# Design review: a nanobody against a Bacteroidales DnaA C-terminal domain protein

The surface covered by this nanobody was a largely helical patch, with exposed aromatic and aliphatic side chains bordered by basic residues and loops. It belongs to a Bacteroidales protein containing the C-terminal domain of the chromosomal replication initiator DnaA. All structures and binding outcomes described here were computed, not measured.

Target sequence: MIMINEVSKKTGIPVNDLLGKSRKHEVSCVRQLYYKLLKEKTGFSTAKVAELCSRNHATVLYGIRKVNDMLQIGDKYAVRMWNKIKDLEA

Starting nanobody: QVQLQESGGGLVQAGGSLRLSCAASGNTDNIEIMGWYRQAPGKERELVASILSPRYIYYADSVKGRFTISRDNAKNTVYLQMNSLKPEDTAVYYCAAALKDSLAGDDSDEESYAYWGQGTQVTVSS

Backbone model:
């Protein structure tokens, strides 16, 4: 999985949780930030990101919108986690 | 409950245009994402385009630049403007809607689209 080990290391969220079904806010937030990171760093479509992550396309599209909204309003956790991963390279 | 009704399909020559419409009725306030899928004979259904909002739109590579999805929230209607049609675009086109409650659940649910239209045939002759 592209960059997933680096995301896990920098955020403290285990890879199994990033790929899993946990609905804990901190896990879901980082998982959705990972979708954003993939899309921005690879140029992949949301459909390709969904395929790579074994997710429904609607889930990925919604997740990217949700974290973009959280970043825009300055959500402290989302901003902190994004700042840890935003400069990773594919 | 949400009901989706497609319209605008038909027969058109290659290079022509069609505009599909999908009107949603019923309890529409929970609709978060609307989209278009298509299924050609003997092929699996594929996502063509989807829209959450004007800033969050997806197009399949095969239609990018030729098709435009838009949404009129006042009419609870999604449109697919299909230009420069090719015989390969021949398929039954299905409207689909994903609800906020479904998207707020588990990420792994492949059935996030809870409602589907009956489909409208698009046939592009060479």
């Amino acid at each position: 999985m592209i960059m997933i080990n680096e995301v896990s290391k920098k955020t403290g969220i285990p890879v199994n949780d990033l790929l899993g079904k946990s609905r804990k806010h901190e896990v879901s937030c980082v998982r959705q930030l990972y979708y954003k990171l993939l899309k921005e760093k690879t140029g992949f479509s949301t459909a390709k990101v969904a395929e790579l992550c074994s997710r429904n396309h609607a889930t990925v599209l919604y997740g990217i919108r949700k974290v973009n909204d959280m970043l825009q309003i300055g959500d402290k956790y989302a901003v902190r986690m994004w700042n840890k991963i935003k400069d990773l390279e594919a | 409950q949400v009901q989706l009704q497609e319209s605008g399909g038909g027969l058109v020559q290659a290079g022509g245009s069609l505009r599909l419409s999908c009107a949603a009725s019923g309890n529409t306030d929970n609709i978060e994402i609307m989209g278009w899928y298509r299924q050609a004979p003997g092929k699996e259904r594929e996502l063509v385009a989807s829209i959450l909002s004007p800033r969050y739109i997806y197009y399949a590579d095969s239609v990018k630049g030729r098709f435009t999805i838009s949404r009129d929230n006042a009419k609870n209607t999604v449109y697919l403007q299909m230009n420069s049609l090719k015989p390969e675009d021949t398929a039954v086109y299905y409207c689909a809607a994903a609800l906020k409650d479904s998207l707020a659940g588990d990420d792994s649910d492949e059935e996030s689209y809870a409602y589907w239209g009956q489909g409208t045939q698009v046939t592009v002759s060479s």

In the starting model, the binder's CDR1 set Glu32 against target Tyr62, with a salt bridge to Arg65, and Ile33 against target Ala58 and Leu61. CDR2 contributed Leu52, Tyr56 and Tyr58, and framework Leu47 rested on target His57. In CDR3, Leu103 covered target Ala58 and Tyr62, Tyr113 also met Ala58, and Asp107 paired with target Arg31. Each trial was built on and compared with the incumbent, the best design up to that point.

## The CDR2 face

Trial 1 made L52E/Y56V/Y58L, and predicted binding dropped steeply. Binder Leu52 had lain against target Leu61, Tyr62 and Arg65. Binder Tyr56 had covered target Ile64 and Arg65 while hydrogen bonding to Asn68, and binder Tyr58 had rested on target Ser45, Ala47 and His57. The variant could not be placed reliably. Removing both rings and adding a charge plausibly spoiled this packing, but the loss could not be assigned to any one edit. The starting design remained the incumbent.

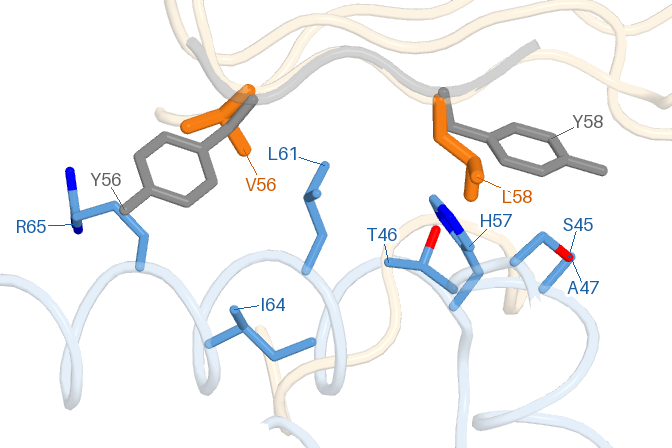
Y56V and Y58L, with old side chains in gray and new ones in orange, near target residues in blue, including Ala47, His57, Ile64 and Arg65. In every panel, a dashed line is a polar contact in that particular model; the text goes by what most predictions agree on, which may be fewer bonds.

Trial 2 gave the binder Y58S, and the complex was predicted to be far less stable. The tyrosine had spanned target Ser45, Ala47 and His57, whereas the serine variant had no dependable binding mode. Serine keeps a hydroxyl but lacks the ring, which suggested that reach and packing surface mattered here. The edit was dropped.

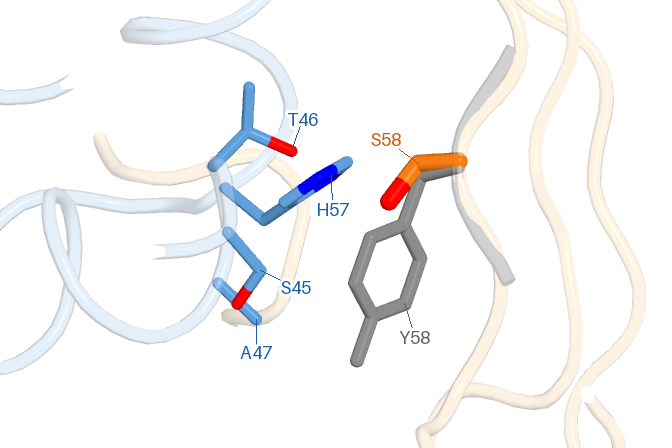
Y58S beside target Ser45, Thr46, Ala47 and His57.

## CDR3 and the basic rim

In trial 3, modelled binding with A104D/D106E/S108P improved. Binder Ala104 had made no lasting contact, but Asp104 lay against target Tyr62, hydrogen bonded to it and formed a salt bridge with Lys66. A carboxylate suits a spot where a phenol and an amine sit together. Binder residue 106 only grazed target Arg23 before and after, and Pro108 gave up the serine's faint contact with target Lys21. Asp104 was the likeliest contributor, although it was not tested alone. All three edits entered the incumbent.

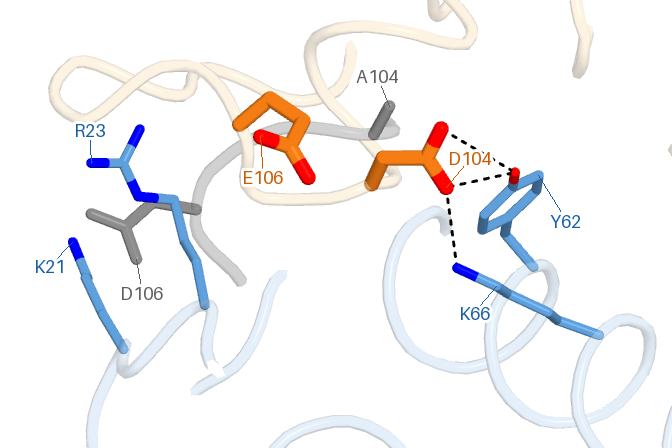
A104D and D106E with target Lys21, Arg23, Tyr62 and Lys66.

## CDR2 along the target helix from His57 to Asn68

Trial 4 introduced Y58W, which was predicted to make a much looser binder than the incumbent. No trustworthy pose replaced the tyrosine's fit against target Ser45, Ala47 and His57. Taken with the serine result, this suggested a site sensitive to size and shape, where aromatic character alone was not enough. The binder kept Tyr58.

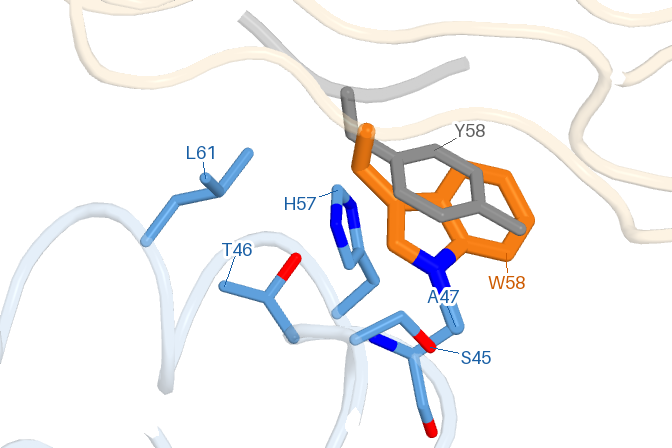
Y58W among target Ser45, Thr46, Ala47, His57 and Leu61.

For trial 5, the S50K variant was built from the incumbent and computed to be much the weaker binder. Binder Ser50 had only brushed target His57 and Leu61, and with lysine the docking became uncertain. A long cation probably lacked room there, and it would also be a poor match for a basic target. Ser50 stayed.

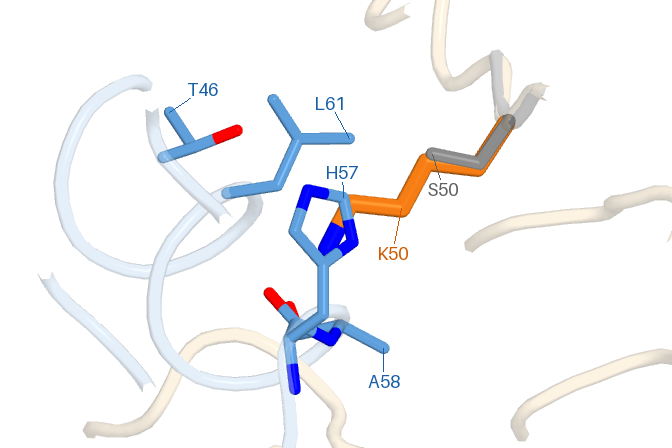
S50K near target Thr46, His57, Ala58 and Leu61.

In the models for trial 6, the Y56F variant bound far less favorably than the incumbent. Binder Tyr56 had lain across target Leu61, Ile64 and Arg65 and hydrogen bonded to Asn68, while the variant had no reliable placement. Phenylalanine lacks only the hydroxyl, so the bond to Asn68 appeared important, perhaps for holding the ring in position along the helix. The edit was not kept.

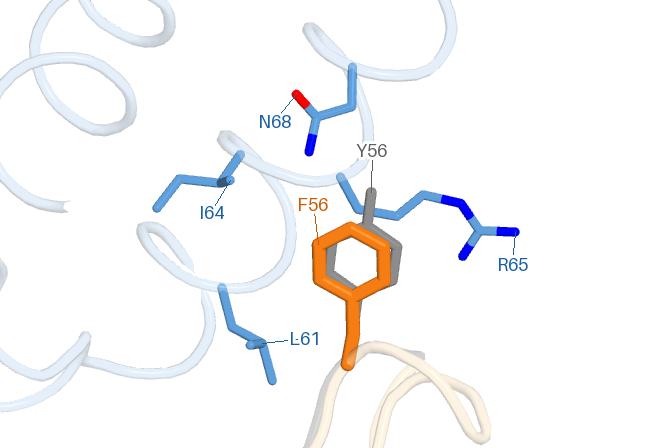
Y56F alongside target Leu61, Ile64, Arg65 and Asn68.

## Acidic side chains of CDR1 and CDR3

Trial 7 made E110S, and predicted binding stayed about level. Glu110 in the binder's CDR3 had no persistent partner on the target. Ser110 gained a backbone hydrogen bond with target Asn56, and neighboring binder Asp109 formed a salt bridge with target Lys21. These additions did not explain the flat outcome, and the incumbent kept Glu110.

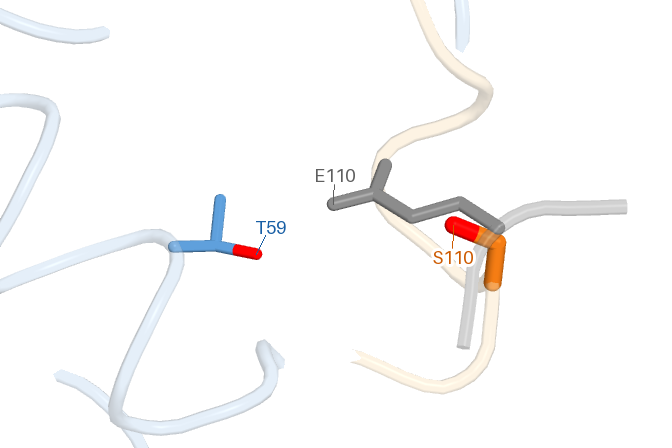
E110S with target Thr59.

Once the binder acquired E32D/E106D in trial 8, the complex was expected to be much less stable. Binder Glu32 had leaned on target Tyr62 and paired with Arg65, whereas binder Glu106 had only skimmed target Arg23. The variant's pose was unresolved. Each edit kept the charge but shortened the side chain by a methylene. Lost reach at position 32 seemed the likelier cause, since the starting design had docked with Asp106, but the pair was not separated. Both edits were discarded.

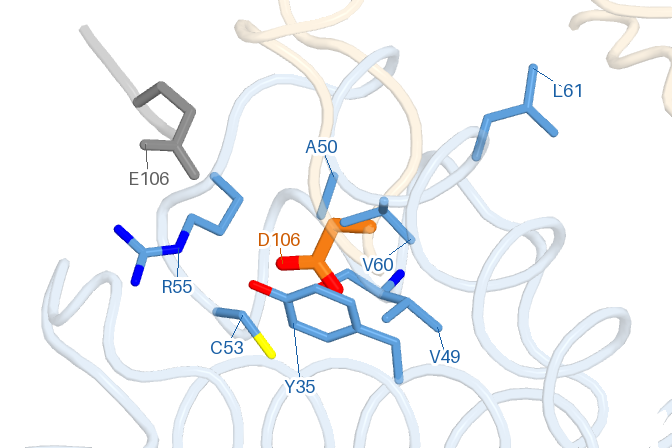
E106D with target residues including Tyr35, Cys53, Arg55 and Val60.

## The base and middle of CDR3

In trial 9, predicted binding with A98Y improved greatly. Binder Ala98 had scarcely reached target Ala58, but Tyr98 lay against both His57 and Ala58. Binder Ser50 now packed against target His57 and hydrogen bonded to it, and binder Glu106 settled against target Arg23. In exchange, binder Tyr58 left His57 and binder Tyr113 left Ala58. The ring appeared to fill space left vacant by alanine and to reorganize the packing at the start of the target helix. This variant became the incumbent.

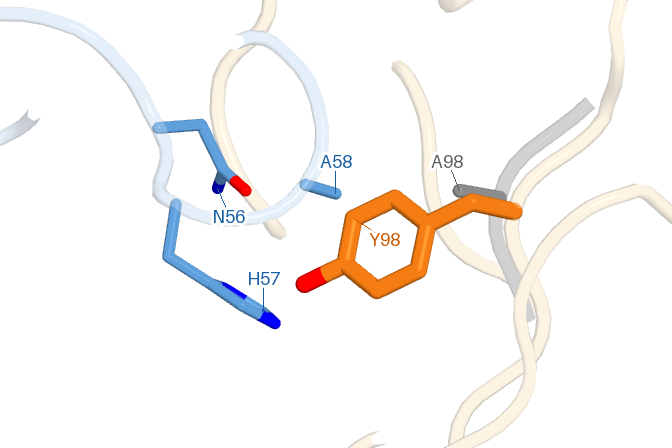
A98Y next to target Asn56, His57 and Ala58.

Trial 10 introduced G105L, which was predicted to make a tighter binder. Binder Gly105 had grazed target Arg23, and leucine made only glancing contact with Lys21 and Arg23. The clearer change was at binder Glu106, which left Arg23 and gained a hydrogen bond to target Ser28, a salt bridge with Arg31 and a backbone hydrogen bond with Arg55. Replacing a flexible glycine may therefore have acted through the shape of the loop. The edit was carried forward.

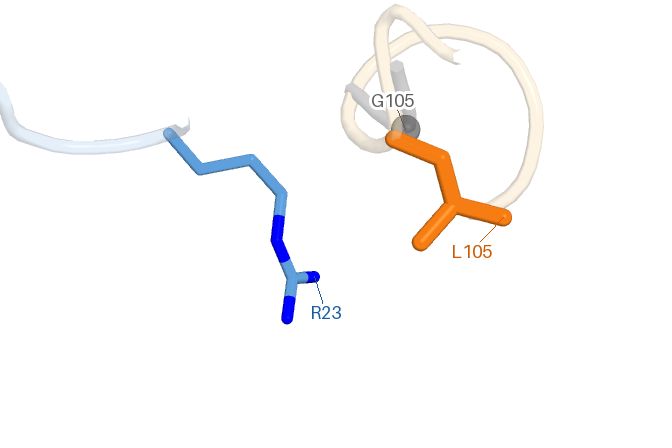
G105L near target Arg23.

## Around target Tyr62

The M34E/D104A/L105S variant of trial 11, built on that incumbent, was computed to be by far the weaker binder. It had no credible pose. D104A removed the side chain that had engaged target Tyr62 and Lys66, while L105S replaced one in only light contact with target Lys21 and Arg23. Binder Met34 in CDR1 had no regular target contact, but this position usually points into the nanobody core, where a charge could disturb the fold. Either M34E or D104A could have done the damage, and the set was rejected.

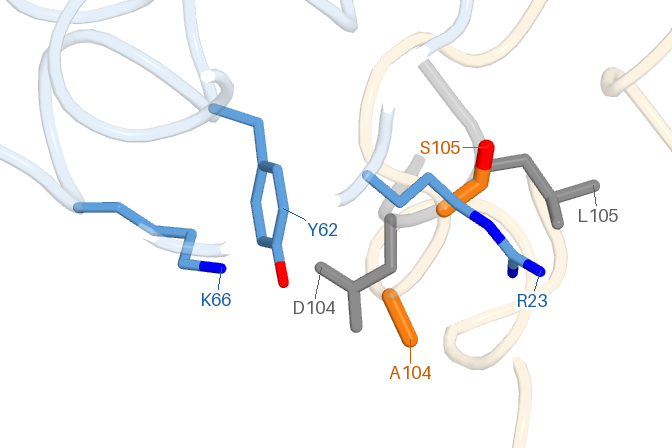
D104A and L105S with target Arg23, Tyr62 and Lys66.

Modelled in complex with the target, the L52D variant of trial 12 bound much less favorably. Binder Leu52 had nestled among target Leu61, Tyr62 and Arg65, and aspartate left the binding mode undefined. Despite the arginine, this spot probably acted as a hydrophobic patch, where burying a carboxylate is costly. That reading also fitted the earlier variant containing L52E. Leu52 was retained.

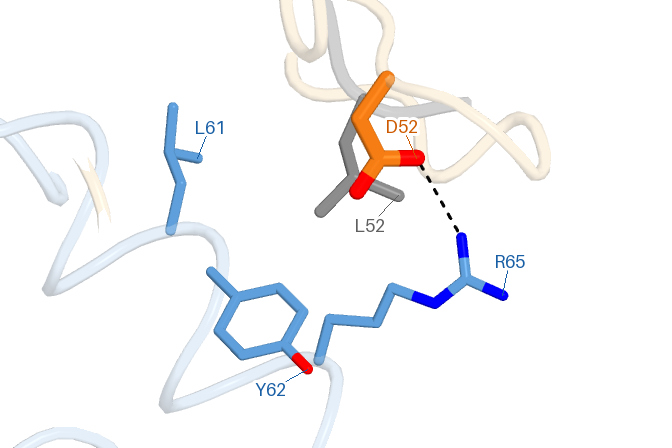
L52D facing target Leu61, Tyr62 and Arg65.

## The target loop at Arg55 and Asn56

Given L105S/P108D in trial 13, predicted binding rose. Binder Pro108 had by then come to rest on target Gly20, Lys21 and Arg55. Asp108 packed against target Arg55 and Asn56, formed a salt bridge with Arg55, and hydrogen bonded to the Asn56 backbone and to Thr59. Binder Ser105 only brushed target Arg23, and framework Tyr37 gained a hydrogen bond to target His57. The contacts pointed to Asp108, whose short acidic side chain suited this gathering of positive charge and hydrogen bond donors. Leucine itself was evidently not required at position 105. Both edits joined the incumbent.

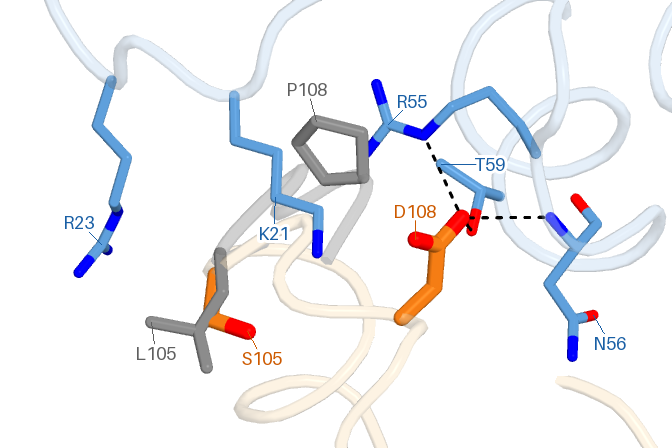
P108D and L105S with target Lys21, Arg23, Arg55, Asn56 and Thr59.

## The flanks at target Ala47 and Lys66

With Y58H/D104Q in trial 14, the complex was predicted to be less stable. Binder His58 kept the tyrosine's contact with target Ala47 but traded packing on Ser45 for a hydrogen bond to Thr46. Binder Gln104 still lay on target Tyr62, without the hydrogen bond or the salt bridge to Lys66. Elsewhere, binder Tyr56 gained packing on target Ile64 and binder Glu106 paired with target Arg55. The missing charge at 104 was a plausible cause, though the smaller ring at 58 may have shared in it. Neither edit was kept.

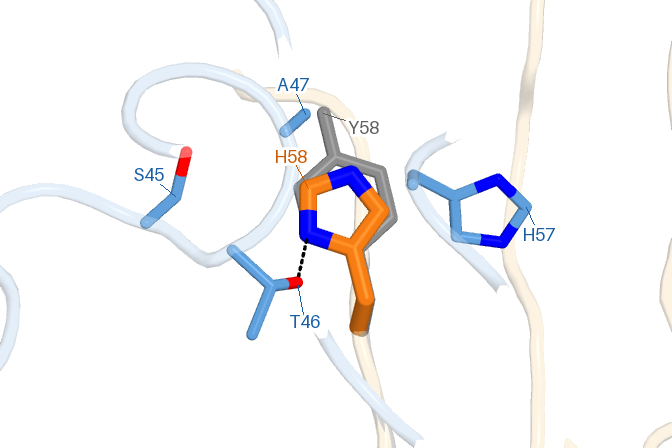
Y58H beside target Ser45, Thr46, Ala47 and His57.

## CDR3 across target Arg55 to Tyr62

In trial 15, computed binding with Y98Q worsened. Binder Gln98 still reached target Ala58 but no longer covered His57. Binder Tyr37 and Ser50 also lost their hold on that histidine, although binder Tyr58 returned to it. This supported the inference that the ring at 98 organized its neighbors around His57. The incumbent was unchanged.

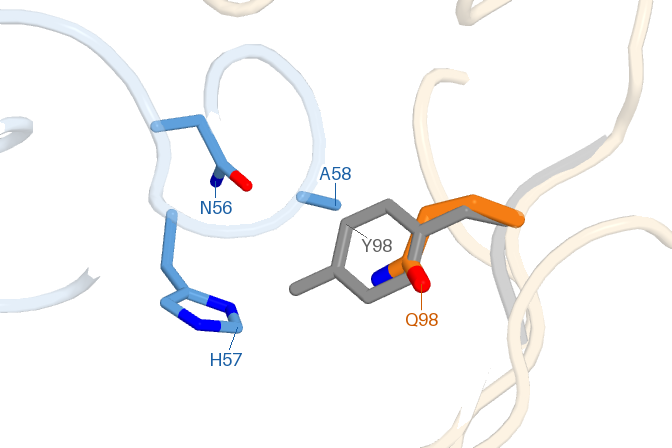
Y98Q next to target Asn56, His57 and Ala58.

Trial 16 tried Y98R, which was expected to leave the binder far looser than the incumbent. The tyrosine's packing on target His57 and Ala58 gave way to no convincing pose. Alanine and glutamine had both allowed docking, so the missing ring alone seemed an insufficient explanation. More likely, a long, positively charged side chain was hard to bury against this basic target. Tyr98 stayed.

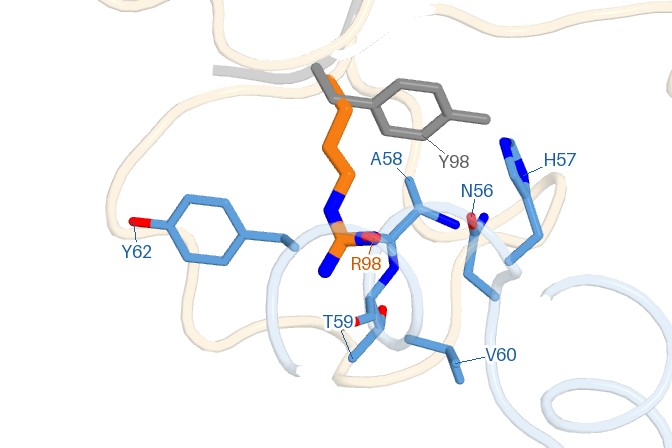
Y98R with target residues including Asn56, His57, Ala58 and Thr59.

Trial 17 derived the D108L variant from the incumbent, and it was predicted to be the weaker binder. Binder Leu108 lay against target Lys21 and Arg55 but could not reproduce the aspartate's salt bridge to Arg55 or its hydrogen bonds with Asn56 and Thr59. Binder Asp109 also lost its pairing with target Lys21, while binder Glu106 gained packing on target Arg31. As a single edit, this was more direct evidence that the site preferred a polar, acidic partner. Asp108 was kept.

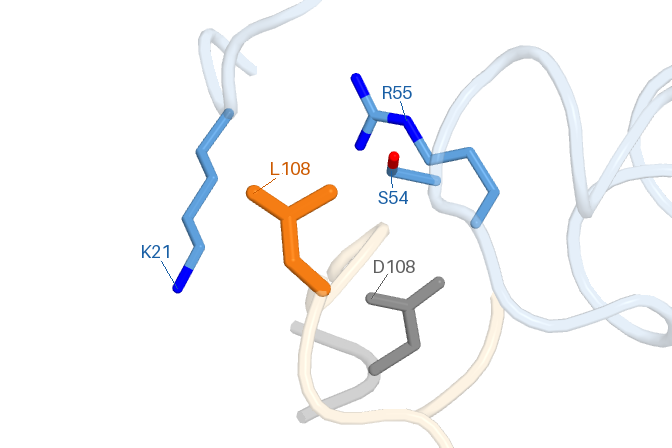
D108L near target Lys21, Ser54 and Arg55.

In the modelled complex of trial 18, the L103I variant bound far less favorably than the incumbent. Binder Leu103 had bridged target Ala58 and Tyr62, but isoleucine met only Tyr62. Binder Ile33 lost its packing on Tyr62, and the hydrogen bonds from binder Tyr37 to target His57 and from binder Glu106 to target Ser28 disappeared. Binder Tyr56 gained contact with target Ile64. Moving the branch closer to the backbone may have shifted the seating of CDR3, with effects across the interface. The edit was dropped.

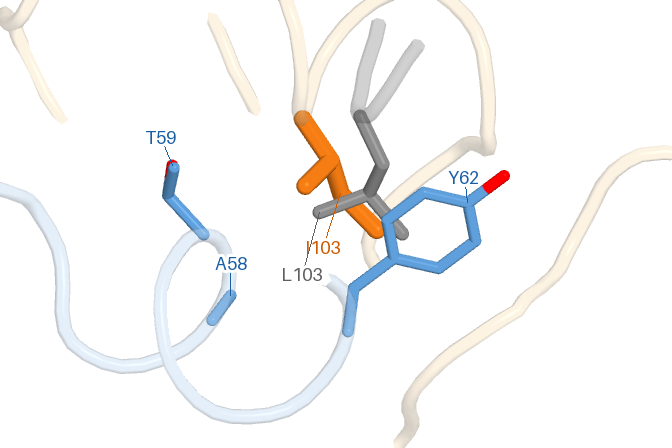
L103I beside target Ala58, Thr59 and Tyr62.

## The whole interface

The best design was the incumbent from trial 13, which differed from the start by A98Y/A104D/G105S/D106E/S108D. It was predicted to bind far better than the starting nanobody, and its interface was modelled with confidence.

Final nanobody: QVQLQESGGGLVQAGGSLRLSCAASGNTDNIEIMGWYRQAPGKERELVASILSPRYIYYADSVKGRFTISRDNAKNTVYLQMNSLKPEDTAVYYCAAYLKDSLDSEDDDEESYAYWGQGTQVTVSS

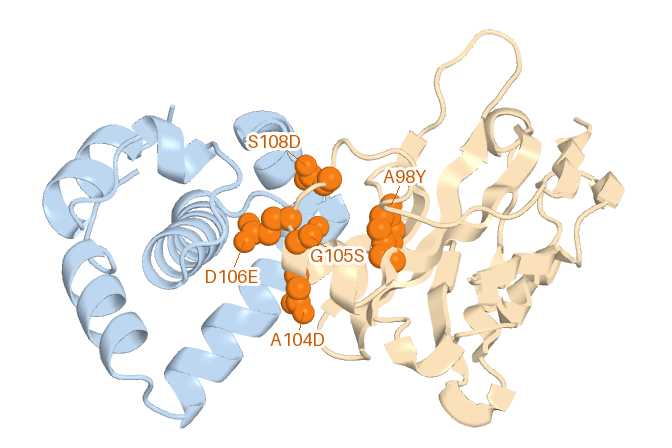
The final complex, with the target in pale blue, the binder in pale orange and the side chains that differ from the start as orange spheres.

The predictions favored a binder that fitted closely over the target helix from His57 to Asn68. That meant leucines at binder positions 52 and 103 around target Tyr62, binder Tyr56 with its hydroxyl on target Asn68, and binder Tyr58 over target Ser45 and Ala47. Target His57 was best served by the ring of binder Tyr98, accompanied by hydrogen bonds from binder Tyr37 and the small Ser50.

Around that center, the predictions favored acids placed to meet particular basic residues. Binder Glu32 met target Arg65, binder Asp104 met Lys66, binder Glu106 met Arg31, and binder Asp108 met Arg55, with only the last tested by a single edit. Binder Asp107 and Asp109 both ended up paired with target Lys21 but were never varied. Binder position 105 accepted leucine or serine in place of glycine, and position 110 did not need its charge.

The changes to avoid, by these predictions, were cations at binder positions 50 and 98, acids at 52, a much smaller or larger side chain at 58, and a hydrophobic replacement for Asp108. Even conservative edits in the packed center were disfavored, since removing a hydroxyl at 56 or moving a methyl group at 103 each brought a large loss of predicted binding.